The target is a Trm112 family protein from a Nitrososphaerota archaeon.

Target sequence: MNKKMMEMLACPIDKHFPLEIFESNSKEQIVLEGAIYCSKCSRFYPIIEEIPIMLPDELRNKDQDMEFLKRNQSKLPEKIIKQASPWHL

Starting antibody Fv, numbered sequentially along each chain: VH: EVQLQQSGPGLVKPSQTLSLTCAISGDSVDSDSSVWNWIRQSPSRGLEWLGRTYYYKEWTNDYAVSVKSRITINPDTSKNQFSLQLNSVTPEDTAVYYCARKEPFEGSKFALLHLAVWGQGTMVTVSS VL: QAVVTQPASVSGSPGQSITISCTGTSSDIGRYGFVSWYQQHPGKAPKLIIYEDSERPSGISYRFSGSKSGNTASLTISGLQAEDEANYYCSSTVSRGSFGGGTKVTVL

All structures and binding outcomes here are computed, not measured.

## Candidate 1

Q: Is heavy S33E + L113V harmful or helpful?

A: Very harmful, the prediction says. Heavy Ser33 originally rests against target Lys15, while heavy Leu113 touches target Met8 and Phe17 and shares a backbone hydrogen bond with Met8. The variant has no reliable pose. Valine may be too short for this hydrophobic patch, but either substitution could be responsible.

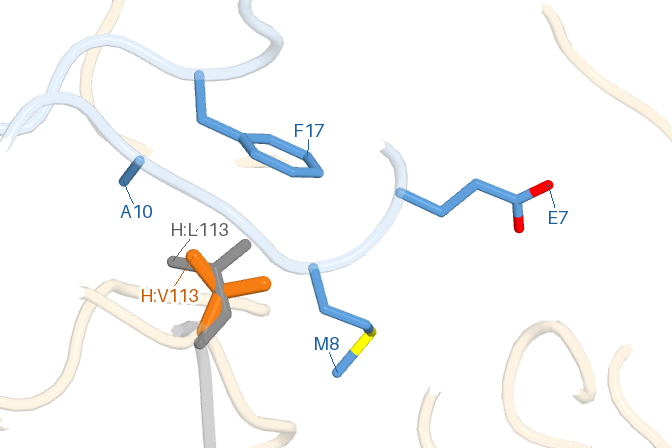
Heavy L113V, with the old side chain gray, the new one orange, and target Glu7, Met8, Ala10 and Phe17 blue. Dashes in these pictures mark polar contacts in a single prediction; the text follows the consensus of the predictions, so the two can differ.

## Candidate 2

Q: Tighter or looser binding after light R96Y?

A: Looser, as modelled. Light Arg96 forms a salt bridge with target Glu7. The variant cannot be placed confidently, but neutral tyrosine presumably forfeits that attraction.

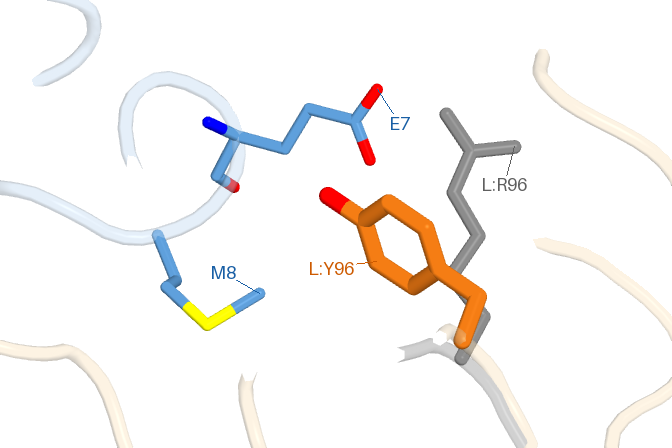
Light R96Y beside target Glu7 and Met8.

## Candidate 3

Q: Is heavy S33Y + P104K predicted to strengthen or weaken binding?

A: Predicted to weaken it greatly. Both original residues lie against target Lys15, and their replacements' contacts are uncertain. Tyrosine might crowd that lysine, or the added positive charge might repel it.

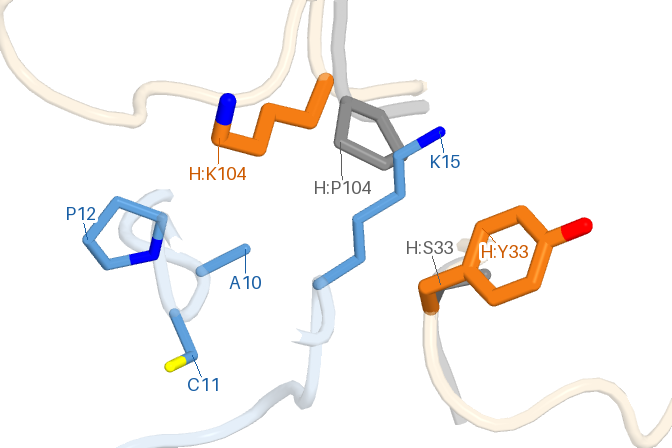
Heavy S33Y + P104K with target Ala10, Cys11, Pro12 and Lys15.

## Candidate 4

Q: After heavy S33D + Y56H, how well does the antibody bind?

A: Probably far less well, by prediction. Heavy Ser33 starts beside target Lys15, while heavy Tyr56 covers target His16 and Pro18 and hydrogen-bonds to Ser39. Histidine may lack that reach, though with two substitutions and no dependable pose, the cause stays open.

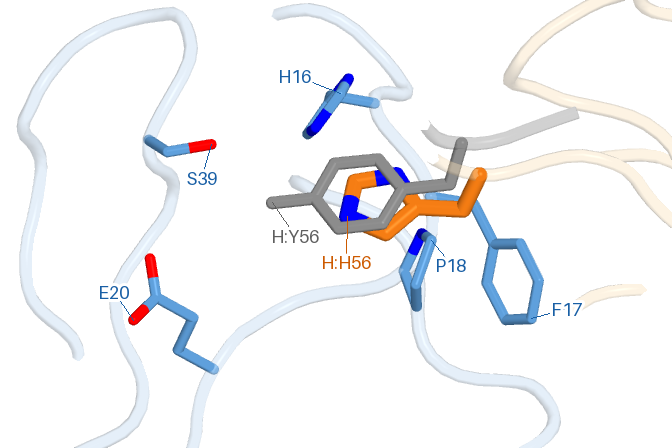
Heavy Y56H near target His16, Pro18, Glu20 and Ser39.

## Candidate 5

Q: Does light Y32F weaken binding?

A: Yes, predicted binding falls. Light Tyr32 leans on target Ile30 and Glu50 and hydrogen-bonds to the latter. The new placement is uncertain, but phenylalanine drops the hydroxyl and probably offers nothing in exchange.

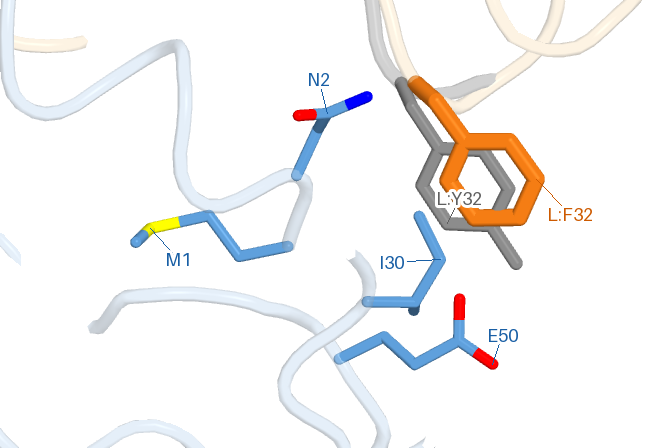
Light Y32F with target Met1, Asn2, Ile30 and Glu50.

## Candidate 6

Q: Is light Y32A harmful or helpful?

A: Apparently very harmful to predicted binding. No trustworthy pose emerges. Alanine removes the ring as well as the hydroxyl, so the steeper fall suggests that packing against target Ile30 and Glu50 matters in itself.

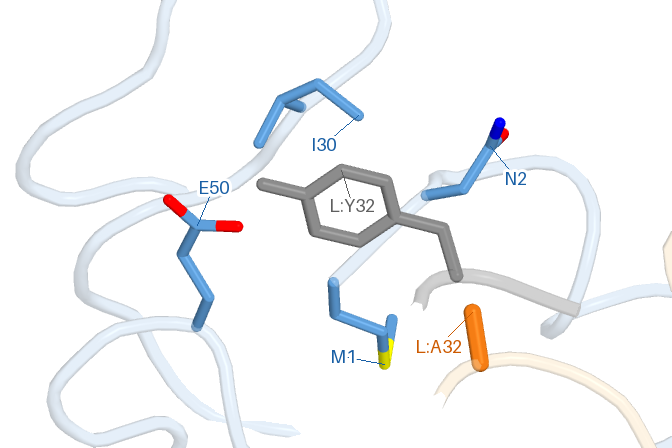
Light Y32A with target Met1, Asn2, Ile30 and Glu50.

## Candidate 7

Q: Tighter or looser binding after heavy D32L?

A: Looser, according to the prediction. Heavy Asp32 makes a salt bridge with target Lys40, a hydrogen bond to His16 and a backbone hydrogen bond with Phe17. Leucine's contacts are unresolved, but a nonpolar side chain seems ill suited to this polar spot.

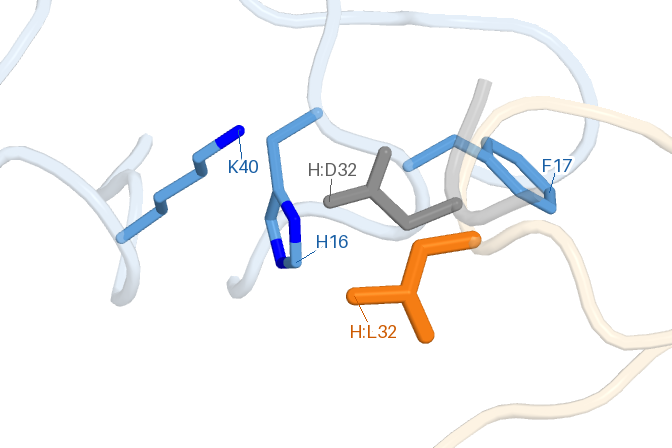
Heavy D32L near target His16, Phe17 and Lys40.

## Candidate 8

Q: Is heavy L113F + light R31Y predicted to strengthen or weaken binding?

A: Predicted to weaken it sharply. Phenylalanine may overfill heavy Leu113's place against target Met8 and Phe17, and tyrosine cannot reproduce light Arg31's salt bridge to target Glu50. Neither explanation is isolated, and the variant's pose is uncertain.

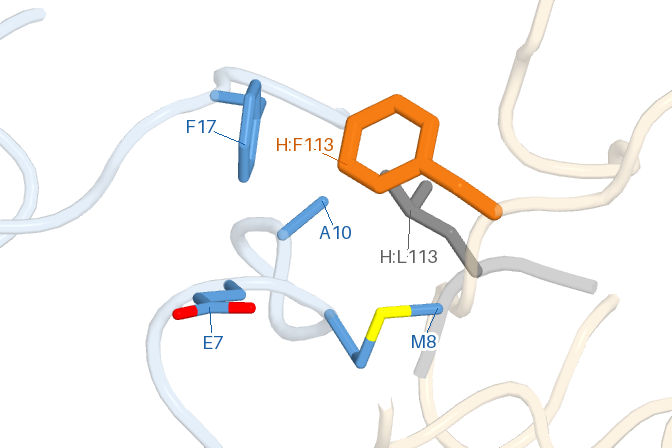
Heavy L113F with target Glu7, Met8, Ala10 and Phe17.

## Candidate 9

Q: After heavy Y54K + K109R, how well does the antibody bind?

A: It is expected to bind much less well. Heavy Tyr54 sits against target Phe17 and Pro18, whereas heavy Lys109 only grazes target Met54. Lost aromatic packing seems the likelier cause, though no reliable pose confirms it. The starting antibody remains the best design so far.

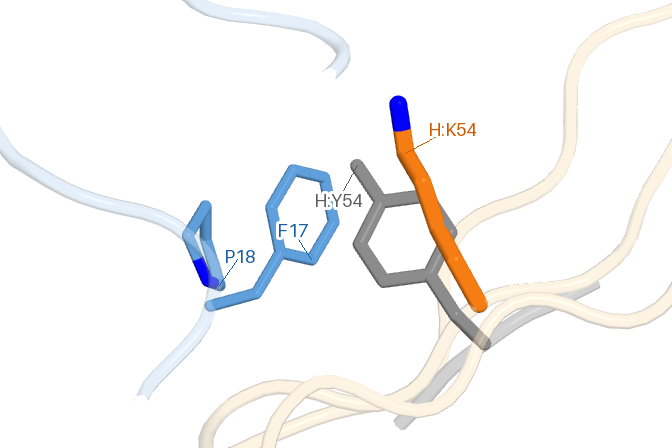
Heavy Y54K, overlaid on the earlier design's pose, with target Phe17 and Pro18.

## Candidate 10

Q: Does heavy A111M weaken binding?

A: No, it greatly strengthens predicted binding. Heavy Ala111 touches target Pro12 and Met54. Methionine keeps its backbone hydrogen bond with target Ala10 and lies along Ala10, Pro12 and Lys15, plausibly because a long, flexible side chain covers more nonpolar surface.

Elsewhere, heavy Tyr56 gains a hydrogen bond to target Glu20, heavy Pro104 meets target Ala10, and heavy Phe110 meets target Met5. Light Tyr32 and Val94 lose packing against target Glu50 and Met5, respectively. This becomes the best design so far, and A111M is carried forward.

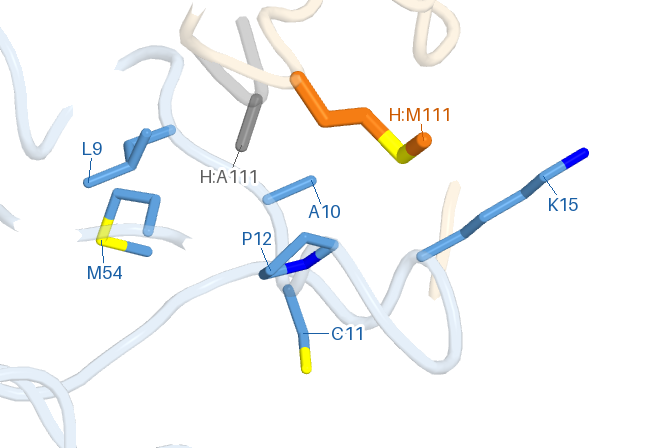
Heavy A111M among target Ala10, Pro12, Lys15 and Met54.

## Candidate 11

Q: Is heavy F110Y harmful or helpful?

A: Very harmful, as computed. Heavy Phe110 nestles among target Met5, Leu9, Pro52 and Met54, but tyrosine keeps only Met5, suggesting that this hydrophobic pocket resists a hydroxyl. Heavy Met111 and Leu112 also lose packing, and a new salt bridge from heavy Glu106 to target Lys15 does not compensate.

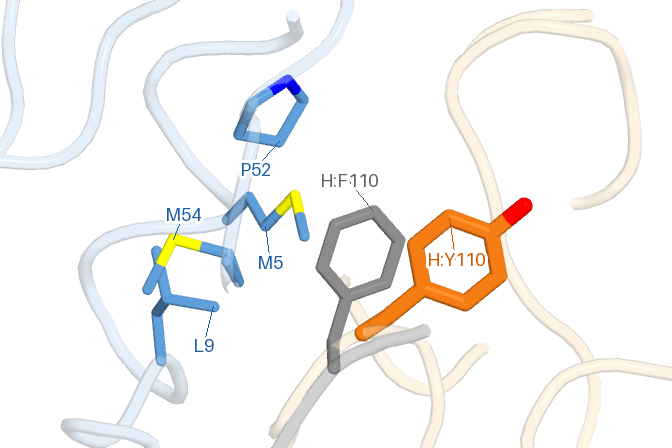
Heavy F110Y among target Met5, Leu9, Pro52 and Met54.

## Candidate 12

Q: Tighter or looser binding after light R96L?

A: Much looser, by prediction. Light Arg96's packing and salt bridge with target Glu7 disappear, and leucine merely brushes Glu7 and Met8. Together with R96Y, this suggests the position needs a long, positive side chain.

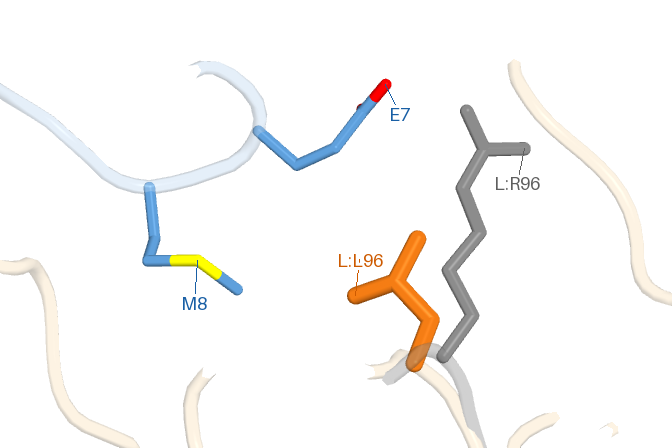
Light R96L beside target Glu7 and Met8.

## Candidate 13

Q: Is heavy F110Y + light R96L predicted to strengthen or weaken binding?

A: Predicted to weaken it severely. Heavy Tyr110 only skims target Leu9 and Met54 in the pocket phenylalanine fills. Light Leu96 settles against target Met8 but lacks the Glu7 salt bridge. Neither substitution rescues the other.

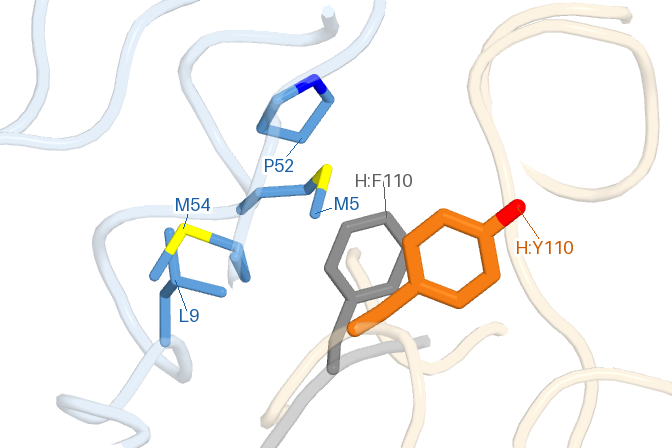
Heavy F110Y with target Met5, Leu9, Pro52 and Met54.

## Candidate 14

Q: After heavy P104M + light Y32M, how well does the antibody bind?

A: Probably less well, as modelled. Heavy Met104 keeps proline's contacts with target Ala10 and Lys15. Light Met32 reaches target Pro52 but gives up Asn2, Ile30 and the Glu50 hydrogen bond. That makes Y32M the likelier cause, although heavy Met111 also slips off target Pro12.

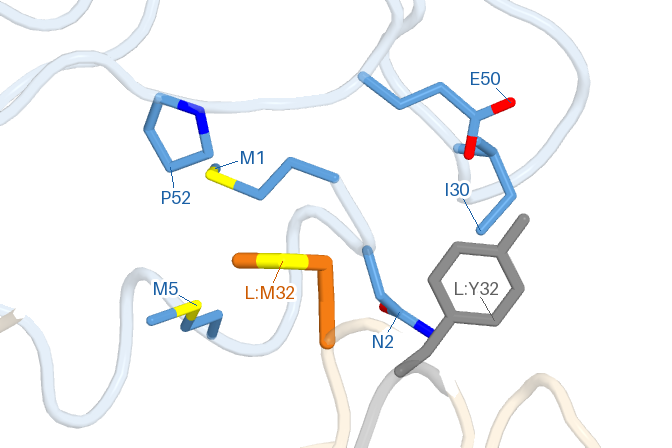
Light Y32M near target Asn2, Ile30, Glu50 and Pro52.

## Candidate 15

Q: Does light Y32W weaken binding?

A: No, predicted binding looks about the same. Tryptophan loses target Ile30 and the Glu50 hydrogen bond but spreads across Met1, Asn2, Glu50, Ile51 and Pro52. Broader packing may offset those losses. The best design so far keeps tyrosine.

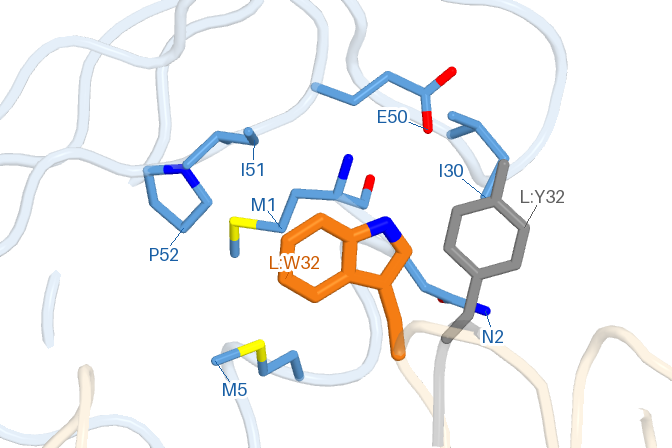
Light Y32W with target Met1, Asn2, Ile30, Glu50, Ile51 and Pro52.

## Candidate 16

Q: Is heavy D30N harmful or helpful?

A: Neither, the prediction suggests. Both aspartate and asparagine lack any lasting target contact here, which may explain why removing the charge matters little. The substitution is not kept.

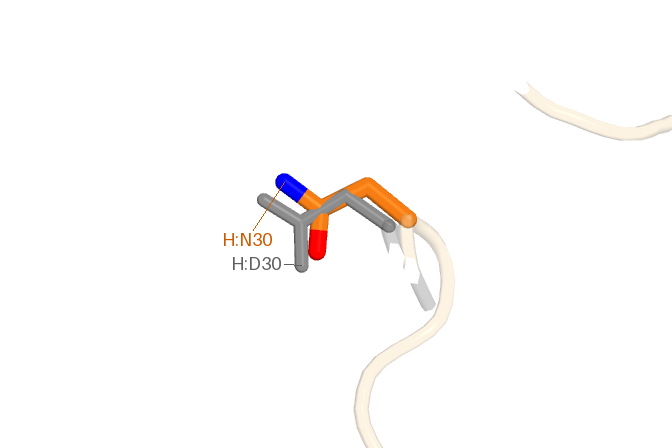
Heavy D30N, with no target residue close enough to draw.

## Candidate 17

Q: Tighter or looser binding after heavy K102M + K109E?

A: Tighter, as computed, and both substitutions are kept. Before and after, heavy position 102 has no persistent target contact and heavy position 109 only grazes target Met54. Heavy Ser33 trades packing against target Lys15 for a hydrogen bond to its backbone, while heavy Asp32 and Tyr56 lose hydrogen bonds to target Phe17 and Glu20, respectively. These contacts do not explain the gain, and neither substitution can be credited alone.

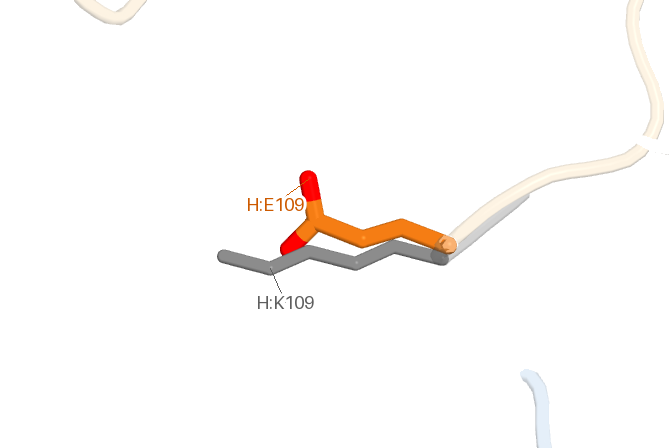
Heavy K109E, with no target residue close enough to draw.

## What this target wants

The best design overall carries heavy K102M + K109E + A111M and is predicted to bind far better than the start, with a confidently modelled interface.

Final sequence: VH: EVQLQQSGPGLVKPSQTLSLTCAISGDSVDSDSSVWNWIRQSPSRGLEWLGRTYYYKEWTNDYAVSVKSRITINPDTSKNQFSLQLNSVTPEDTAVYYCARMEPFEGSEFMLLHLAVWGQGTMVTVSS VL: QAVVTQPASVSGSPGQSITISCTGTSSDIGRYGFVSWYQQHPGKAPKLIIYEDSERPSGISYRFSGSKSGNTASLTISGLQAEDEANYYCSSTVSRGSFGGGTKVTVL

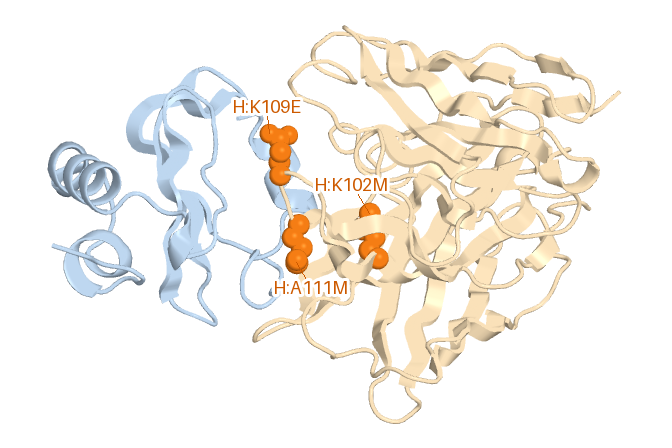
The whole final complex, with the target pale blue, the binder pale orange and the substituted side chains as orange spheres.

The predictions favor a hydrophobic stretch in heavy CDR3: Phe110 against target Met5, Leu9, Pro52 and Met54, Met111 along target Ala10, Pro12 and Lys15, and Leu112 and Leu113 on target Leu9, Met8 and Phe17. Methionine at heavy 111 is the clearest single gain, and replacing heavy Lys102 and Lys109 with methionine and glutamate helps as a pair.

Around that core, they favor complementary charges, with light Arg96 facing target Glu7 and heavy Asp32 facing target Lys40, and tyrosine or tryptophan at light 32. Heavy Tyr54 and Tyr56 around target Pro18 look worth keeping, though both are tested only in paired substitutions.

They disfavor a hydroxyl at heavy 110, uncharged replacements at light 96 or heavy 32, and phenylalanine or alanine at light 32. Every pair that alters heavy Ser33, Pro104 or Leu113 also lowers predicted binding, so those positions call for caution.